# Antibody substitutions against an Alteromonadales helix-turn-helix regulator

The binder, an antibody Fv, covers a surface of strands and loops, rich in acidic and aromatic residues, on a helix-turn-helix transcriptional regulator from Alteromonadales. Nothing here is measured: all structures and effects on binding are computed.

Target sequence: MTGRNKTLFQQIVNSKGWTFDDVGERWNVGERQMSRIAKSASQRDLDAANGLPNRLEANMSELANYLGITDEQLEELDLEIQGDYGSSGEMLYSYYFEVPEHAPSDVLEITGWKVGQVINSIPLSVFPEEPDLD

Starting binder: VH: EVKLQESGPGLVAPSQSLSITCTVSGFSLTKYKVNWVRQPPGKGLEWLGMIGRGGHTSYNSALKSRLSISKDNSKSQVFLKMNSLQTDDTARYYCAREARLRGVPVILYWGQGTSVTVSS VL: DIELTQSPASLAVSLGQRATISCRASKSLDYYSIMRMFWYQQKPGQPPKLLIYLVSRRHSGVPDRFWGSGSGTDFTLNIHPVEEEDAATYYCQHNSNFLRTFGAGTKLEIK

Computed backbone of the complex, before any changes:
């Protein structure tokens, strides 16, 4: 079971949706120095990596815009967003949710939704793709 | 680093109330759901309830009348309260955070749990 | 609420053999909910650990000797070949809308 071994630095950076090129650009660090950091990170380098913004978390503003509601309304809805894999389970097609019983009445009026209605076909772009990792 | 730590009373008399605090670090309670799960000694896992990012709570229907979950986002704490304890409420109580794996929510990060004994 | 029935409650399996653990949902799962099945491993004194999500997908670091399958109401966790470290209790788990359900567990012992 020896396959690929990622350094702790690489694990942190990749887990937050960053490539080494992106980190190098943000930190103003050249390719040679970035390669050395990736292979042999100091504690300062690890602390800096842990401080990177998480780019893989859902952008709730994009979802709110898609749904035609405000960020505050989306937070108040407190949705359970699910992935649609179809019956085969092989591929993620879209996201969906069921309009919850606790949905605020002003949100139901704006959207025309009914409690229990399934809102489907939400595009995958509302949750950014992970970067291409070798 | 995602961490969850439960803190509870240890020993509680029957008919009293249980209060457990889950203190979290490495993530924001405004972005992740937290579940409560208990396990009686030698028995299986029992889901108690959860609290969503916006504060909505859901409960195991068999226990709903006795449960209350709340949180304080600024203190990074989630609270479980259970009323009218009996001896069969003796269990290890866990809090656990969900993550999104390949587009779906999954209960992924668990605390160590805190042991609660209900006894005279 | 959906109920999950695991069987058997316990089993003993020789090293190198196959363990099969079943989980049955109390009602047929619809198009949206059939994929929301998960499996957890729990060793004594430890919190549960995720093994399988989305019926059949292994979580990071889980050996390929663990695999899940299922459809309709019937789901299975398979372990082949069984190793000493696999002695544990295994739980299936399902996500309903705003609800979570665990099976009662299956204890695996090594003969």
């Amino acid at each position: 079971m020896t396959g690929r071994n990622k350094t702790l630095f690489q694990q942190i950076v990749n887990s937050k949706g960053w490539t080494f090129d992106d980190v190098g650009e943000r930190w103003n660090v050249g390719e040679r120095q970035m390669s050395r950091i990736a292979k042999s990170a100091s504690q300062r380098d690890l602390d800096a990596a842990n401080g990177l913004p998480n780019r893989l978390e859902a952008n709730m503003s994009e979802l709110a815009n898609y749904l035609g509601i405000t960020d505050e309304q989306l937070e108040e809805l407190d949705l359970e967003i699910q992935g649609d894999y179809g019956s085969s389970g092989e591929m993620l097609y879209s996201y969906y949710f069921e309009v919850p019983e606790h949905a605020p009445s002003d949100v139901l009026e704006i959207t025309g939704w009914k409690v229990g209605q399934v809102i489907n076909s939400i595009p995958l772009s509302v949750f950014p793709e992970e970067p291409d990792l070798d | 680093e995602v961490k969850l730590q439960e803190s509870g009373p240890g020993l509680v008399a029957p008919s009293q109330s249980l209060s457990i605090t889950c203190t979290v670090s490495g993530f924001s309670l405004t972005k992740y759901k937290v579940n409560w799960v208990r396990q009686p000694p030698g028995k299986g896992l029992e889901w108690l309830g959860m609290i969503g990012r916006g504060g909505h709570t859901s409960y195991n229907s068999a226990l709903k009348s006795r449960l209350s979950i709340s949180k304080d986002n600024s203190k990074s704490q989630v609270f479980l309260k259970m009323n009218s304890l009996q001896t069969d409420d003796t269990a290890r109580y866990y809090c656990a955070r969900e993550a999104r794996l390949r587009g779906v929510p999954v209960i992924l990060y668990w605390g160590q749990g805190t042991s609660v004994t209900v006894s005279s | 609420d959906i109920e999950l029935t695991q069987s058997p409650a316990s089993l003993a399996v020789s090293l190198g053999q196959r363990a099969t653990i079943s989980c049955r949902a109390s009602k047929s799962l619809d198009y949206y909910s059939i994929m929301r099945m998960f499996w957890y491993q729990q060793k004594p004194g430890q919190p549960p650990k995720l093994l399988i999500y989305l019926v059949s997908r292994r979580h990071s670091g889980v050996p390929d000797r663990f695999w899940g399958s299922g459809s309709g109401t019937d789901f299975t966790l398979n372990i082949h070949p069984v190793e000493e470290e696999d002695a544990a209790t295994y739980y299936c788990q399902h996500n309903s809308n705003f609800l979570r359900t665990f099976g009662a567990g299956t204890k695996l012992e090594i003969k």

Numbering runs sequentially along each chain. Binder residues are marked heavy or light, and all others belong to the target. Each candidate is built on and compared with the parent, the best design so far.

## Candidate 1

Heavy K33->R and light R100->K alter two salt bridges to target E80. Heavy G52->L enlarges a residue grazing D78, and light L54->K replaces one resting on Y85.

As for this set, the binder ends up with far worse predicted binding. No reliable pose emerges. Both bridging positions stay positive, so charge alone may not be enough.

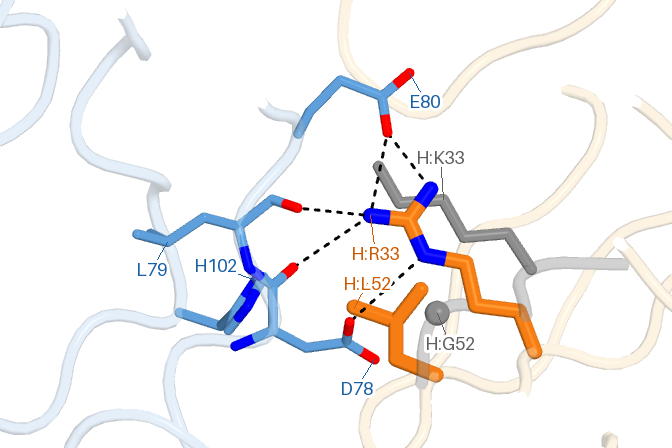
Heavy K33->R and G52->L near target D78 and E80, with old side chains gray, new ones orange and target residues blue. In every panel, a dashed line is a polar contact in that particular model; the description keeps to bonds found in a majority of the models.

## Candidate 2

Light F98->S removes a ring lying against target L79, E80, P100 and H102. Light R57->I replaces a hydrogen-bond donor to the G89 and E90 backbone, while heavy Y32->N changes a residue without steady contact.

These substitutions likely give a much poorer binder than the parent. Its placement is uncertain, but serine plausibly cannot fill the ring's space.

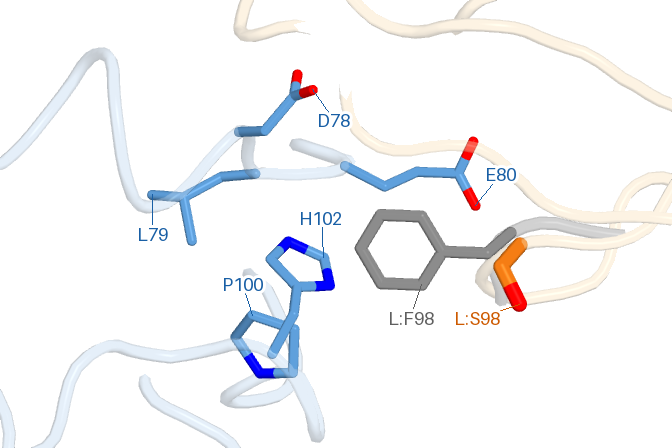
Light F98->S overlaid on the parent's pose near target L79, E80, P100 and H102.

## Candidate 3

Heavy G103->F changes a CDR-H3 glycine that pairs backbone to backbone with target G83. Alongside come heavy G52->I, beside D78, and light R57->N, at the G89 and E90 backbone.

Adding these should make binding much weaker. The binder shifts: heavy F103 meets F127 and heavy I52 meets H102, but light N57 holds nothing. Backbone bonds to G83 and D78 are lost, probably outweighing the new packing.

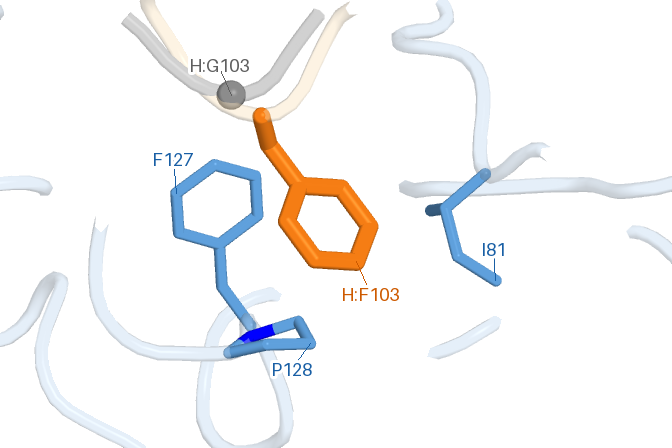
Heavy G103->F near target I81 and F127, with the parent overlaid on the new pose.

## Candidate 4

Heavy G103->F again alters the partner of target G83. Light Y32->M replaces a ring that touches Y96 and V118 and hydrogen-bonds to N120, and light S96->R lengthens a residue barely reaching E80.

The binder ends up far worse in predicted binding. In a shifted pose, heavy F103 contacts Y95 and E130, light M32 keeps only packing contacts, and light R96 pairs with target E98. New salt bridges also reach D78 and D134, yet apparently cannot replace the backbone bonds lost at G83 and D78.

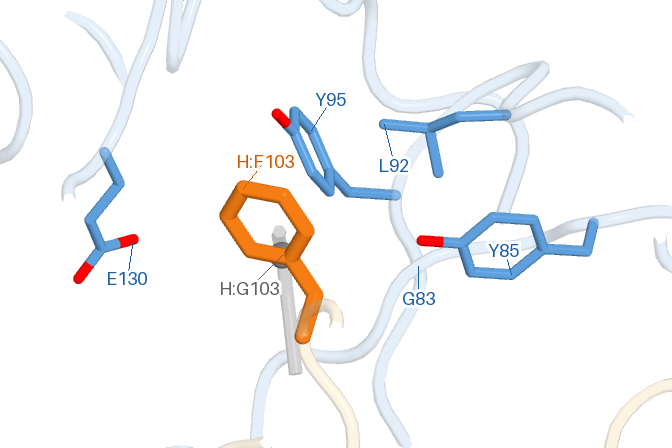
Heavy G103->F with target G83, Y85, Y95 and E130.

## Candidate 5

Heavy R53->V changes a residue whose backbone binds target D78. Heavy R100->K shortens a side chain against I81 and F127, and light Y32->N removes the ring on Y96 and V118.

The result is likely a far poorer binder than the parent. The heavy substitutions keep their hydrogen bonds, but heavy K100 loses its packing. The pose moves, and light N32 bonds to D84 while light Y31 lets go of it. Reduced nonpolar contact may explain the decline.

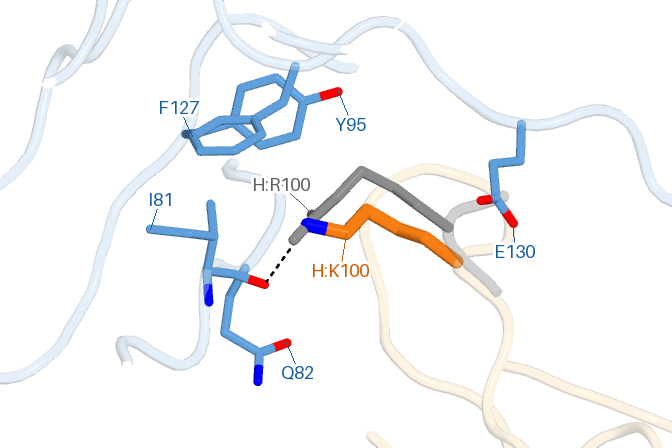
Heavy R100->K with target I81, Q82 and F127.

## Candidate 6

Light Y32->D puts an acid where the ring meets target Y96 and V118. Heavy G52->T and light S96->L alter marginal contacts with D78 and E80, and heavy Y32->Q changes a noncontacting residue.

Adding these is expected to weaken binding sharply. No dependable pose results, though an aspartate near target D84 could be repelled.

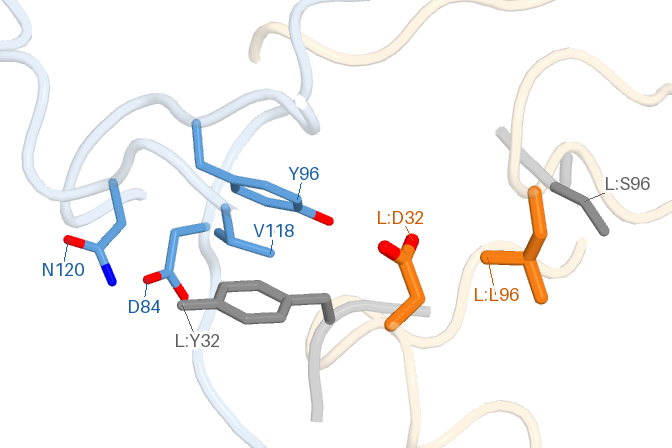
Light Y32->D and S96->L overlaid on the parent's pose, with target D84, Y96, V118 and N120.

## Candidate 7

Light Y32->F drops the hydroxyl near target N120, and light R36->Y replaces a contact with Q82 and Y96. Light F98->A removes the ring beside P100, while heavy G52->T adds a side chain near D78.

The binder ends up binding worse in the prediction. Light F32 retains its packing, light Y36 bonds to the G83 backbone, and heavy T52 bonds to D78. However, the pose shifts, several backbone bonds to D78 break, and light A98 makes no steady contact. The missing ring is a plausible cause.

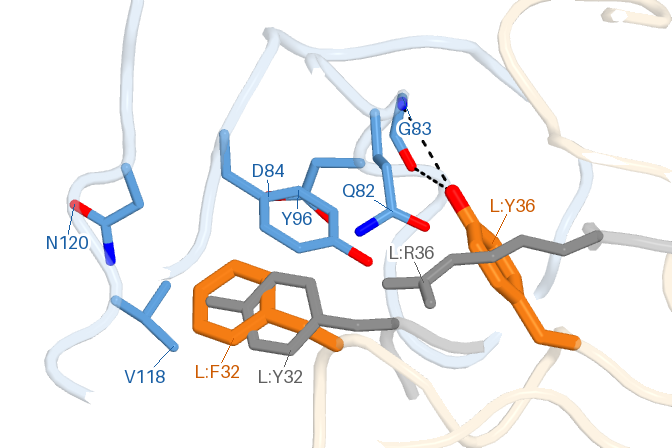
Light Y32->F and R36->Y with target Q82, G83, Y96 and N120.

## Candidate 8

Heavy K33->T removes a salt bridge to target E80, and heavy H56->T changes a contact with D78 and H102. Heavy R102->L alters a residue whose backbone binds Y85, and light Y32->F trims the hydroxyl near N120.

This combination is likely a much poorer binder than the parent. It has no trustworthy pose, but losing two positive charges probably suits this acidic surface badly.

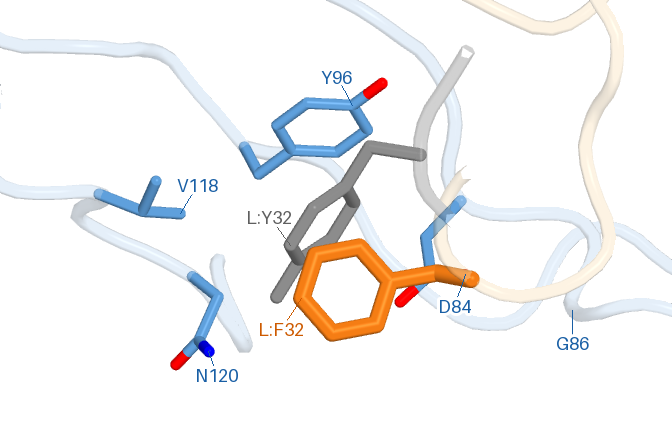
Light Y32->F overlaid on the parent's pose near target Y96, V118 and N120.

## Candidate 9

Light F98->Y adds a hydroxyl to the ring against target L79, E80, P100 and H102. Heavy V104->S shrinks a residue resting on Y85, and heavy K31->R changes one without steady contact.

Adding these should make binding tighter, and this candidate becomes the parent. Light Y98 stays against E80 and P100 and gains hydrogen bonds to the target backbone at E80 and E98. Heavy R31 and S104 only brush the target, while the heavy R102 backbone reaches E129. A ring that also hydrogen-bonds may explain the gain, though no substitution is tested alone.

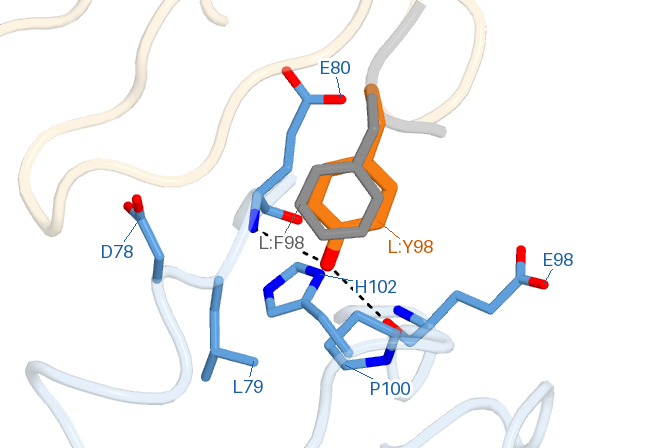
Light F98->Y with target E80, E98, P100 and H102.

## Candidate 10

Heavy G103->K alters the glycine now bonded to target G83 and E129, and heavy S104->K a slight contact with Y85. Light Y98->K replaces the ring on E80 and P100, while light R58->Y changes a noncontacting residue.

The binder ends up with much worse predicted binding and no credible pose. Extra lysines apparently cannot make up for the glycine and the ring, even on an acidic target.

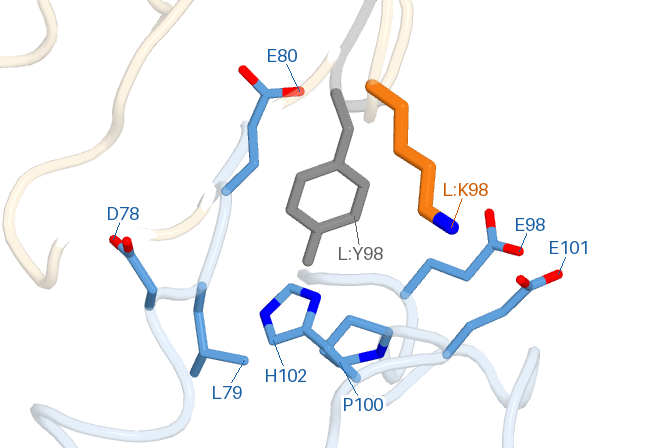
Light Y98->K overlaid on the parent's pose near target E80, E98 and P100.

## Candidate 11

Heavy G54->S and G103->R change glycines whose backbones bind target D78 and G83, respectively. Light Y32->D replaces the ring on Y96 and V118, and heavy L108->Y alters a residue without steady contact.

These likely produce a far poorer binder than the parent. Its position is unresolved; side chains at the glycines may distort the loops.

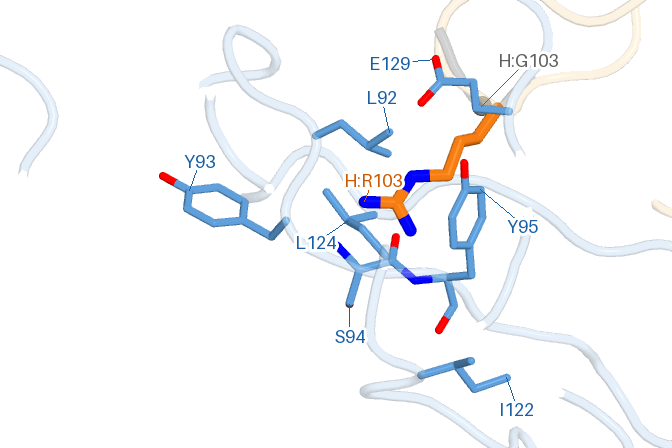
Heavy G103->R overlaid on the parent's pose near target L92, Y95 and E129.

## Candidate 12

Heavy G103->A adds a methyl at the target G83 contact. Heavy H56->E places an acid beside D78 and H102, and heavy Y32->I replaces a ring that, in this parent, bonds to E130.

Adding these should weaken binding greatly. No convincing pose appears. Repulsion from D78 could contribute, so alanine cannot be singled out.

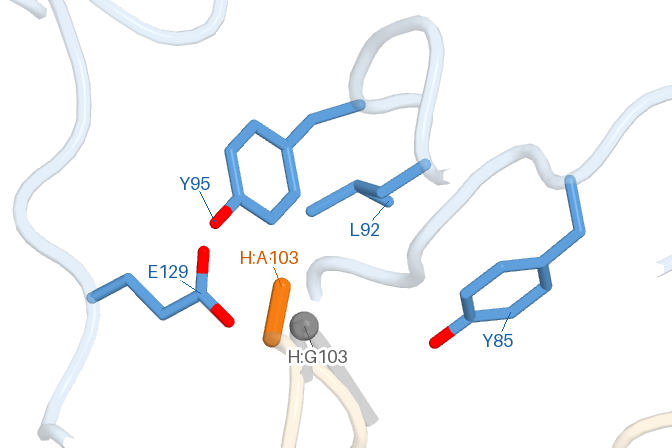
Heavy G103->A overlaid on the parent's pose near target Y85, Y95 and E129.

## Candidate 13

Heavy G52->E brings an acid next to target D78. Heavy G103->K changes the partner of G83 and E129, and light Y98->R replaces the ring on E80 and P100.

The binder ends up far worse in modelled binding, without a settled pose. Like charges, a disturbed loop and lost ring packing are all possible reasons.

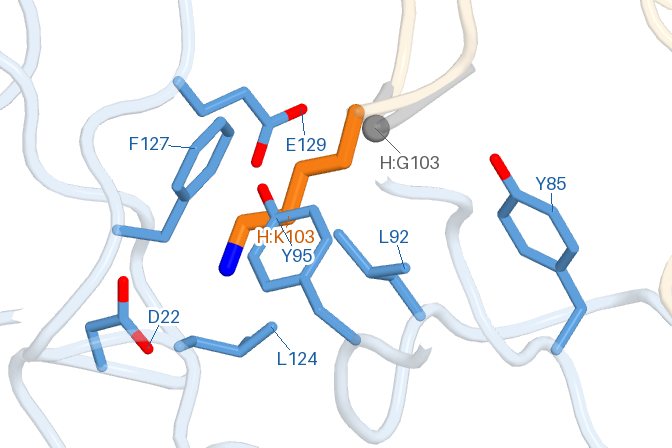
Heavy G103->K overlaid on the parent's pose near target Y85, Y95 and E129.

## Candidate 14

Heavy G103->D alters the partner of target G83 and E129. Light Y31->F drops a hydroxyl from a residue bonded to D84 and G86, and light R36->F replaces one contacting Q82 and Y96.

This set is likely a much poorer binder than the parent. The pose moves, leaving heavy D103 on Y95, light F31 disengaged and light F36 touching only Q82. Lost hydrogen bonds, including that to G83, probably outweigh a new salt bridge to D134.

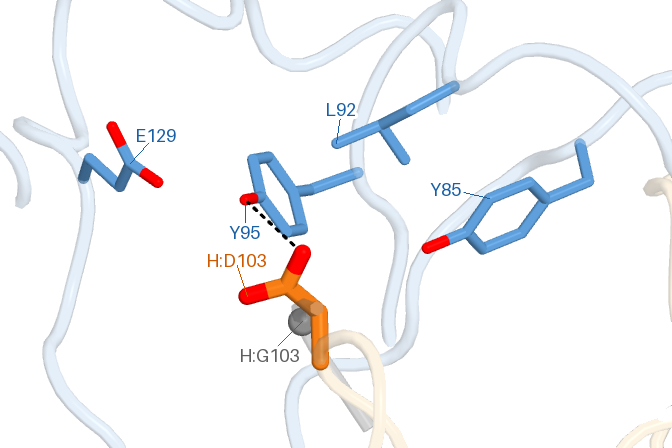
Heavy G103->D with target Y85, Y95 and E129.

## Candidate 15

Heavy P105->G removes a ring against target Q82, and heavy L108->W enlarges a noncontacting residue. Light Y31->F and L54->F change contacts with D84 and Y85, respectively.

Adding these should make binding far weaker. Heavy W108 reaches D132, but the other three lose touch in a shifted pose. CDR-H3 also loses its bonds to I81 and G83, suggesting that proline helps hold the loop's shape.

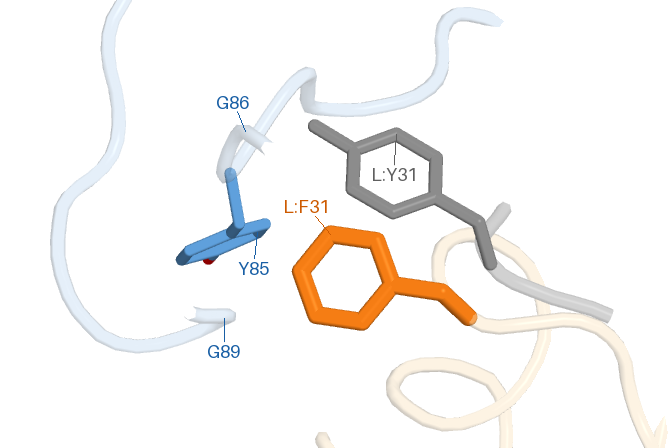
Light Y31->F near target Y85 and G86, with the parent overlaid on the new pose.

## Candidate 16

Light R100->N removes a salt bridge to target E80. Heavy Y109->R and the framework substitution light Y53->H change residues without steady contacts.

The binder ends up with far worse predicted binding and no reliable placement. The missing salt bridge is the simplest explanation, although the tyrosines may support the loops.

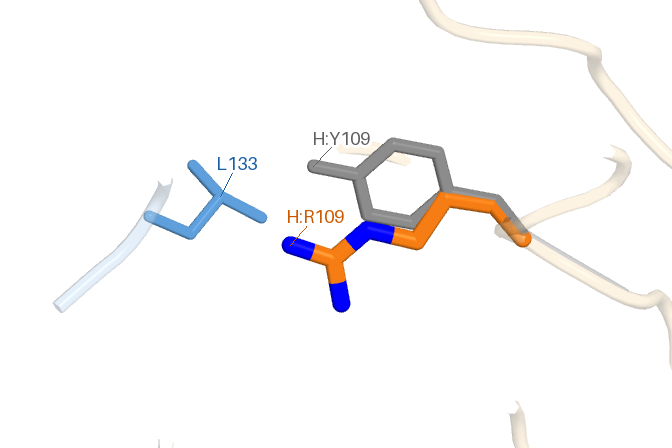
Heavy Y109->R overlaid on the parent's pose near target L133.

## Candidate 17

Heavy G52->L, R53->I and H56->N reshape CDR-H2 around target D78, where the old arginine also touches M60 and the histidine bonds to H102. Light Y31->S removes a ring contacting D84 and G86.

These likely give a better binder than the parent, and all four are kept. Heavy L52 rests on D78, heavy N56 adds a hydrogen bond to it, and heavy I53 barely reaches it. Light S31 disengages, but light Y32 now covers D84. A closer fit around D78 may outweigh bonds lost at E129 and E130. Heavy G52->L also appears in candidate 1, so context seems to matter.

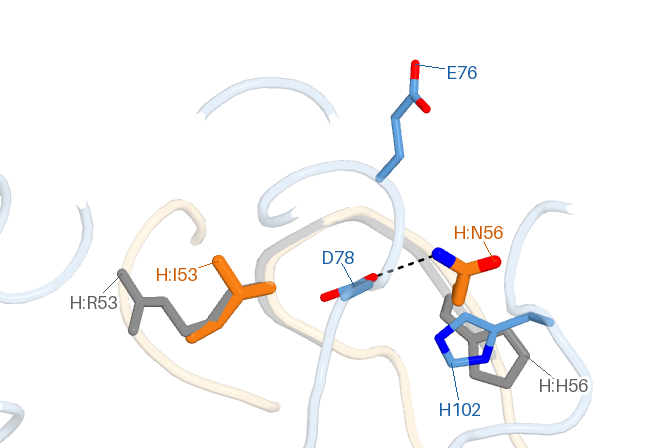
Heavy H56->N and R53->I near target E76, D78 and H102, with the parent overlaid on the new pose.

## What the predictions favor

Candidate 17 is the best design, with a confidently modelled interface and far better predicted binding than the start. It carries heavy K31->R, G52->L, R53->I, H56->N and V104->S, plus light Y31->S and F98->Y.

Final binder: VH: EVKLQESGPGLVAPSQSLSITCTVSGFSLTRYKVNWVRQPPGKGLEWLGMILIGGNTSYNSALKSRLSISKDNSKSQVFLKMNSLQTDDTARYYCAREARLRGSPVILYWGQGTSVTVSS VL: DIELTQSPASLAVSLGQRATISCRASKSLDSYSIMRMFWYQQKPGQPPKLLIYLVSRRHSGVPDRFWGSGSGTDFTLNIHPVEEEDAATYYCQHNSNYLRTFGAGTKLEIK

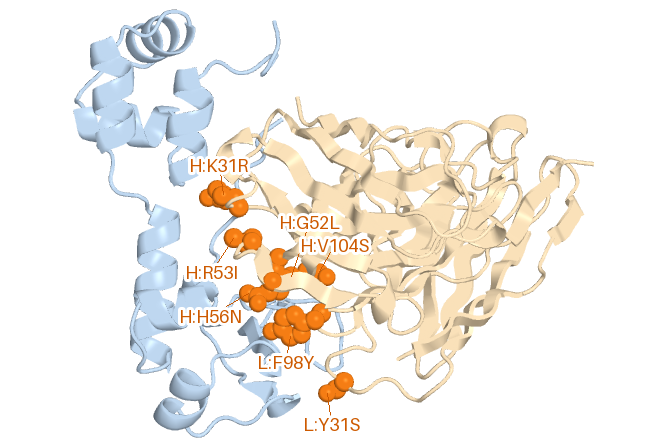
The final complex, with the target pale blue, the binder pale orange and side chains that differ from the start as orange spheres.

Because substitutions come in groups, these preferences are inferences. The predictions favor a binder that follows the target from D78 to Y85. D78 takes backbone hydrogen bonds from heavy G54, G55 and N56, a neutral polar side chain at heavy 56, and packing from heavy L52. E80 pairs with positive heavy K33 and light R100. In CDR-H3, heavy R100 holds the I81 backbone, heavy P105 rests on Q82, and heavy G103 pairs with G83.

Two aromatic side chains complete the core: light Y98 against target E80, E98 and P100, and light Y32 against Y96, V118 and N120. Light R36 supports them through Q82 and Y96, whereas the ring at light 31 appears dispensable.

The predictions argue against any side chain at heavy 103, nonaromatic residues at light 32 or 98, acids beside D78, and changes to the salt bridges at E80. New contacts elsewhere do not appear to repay the loss of these anchors.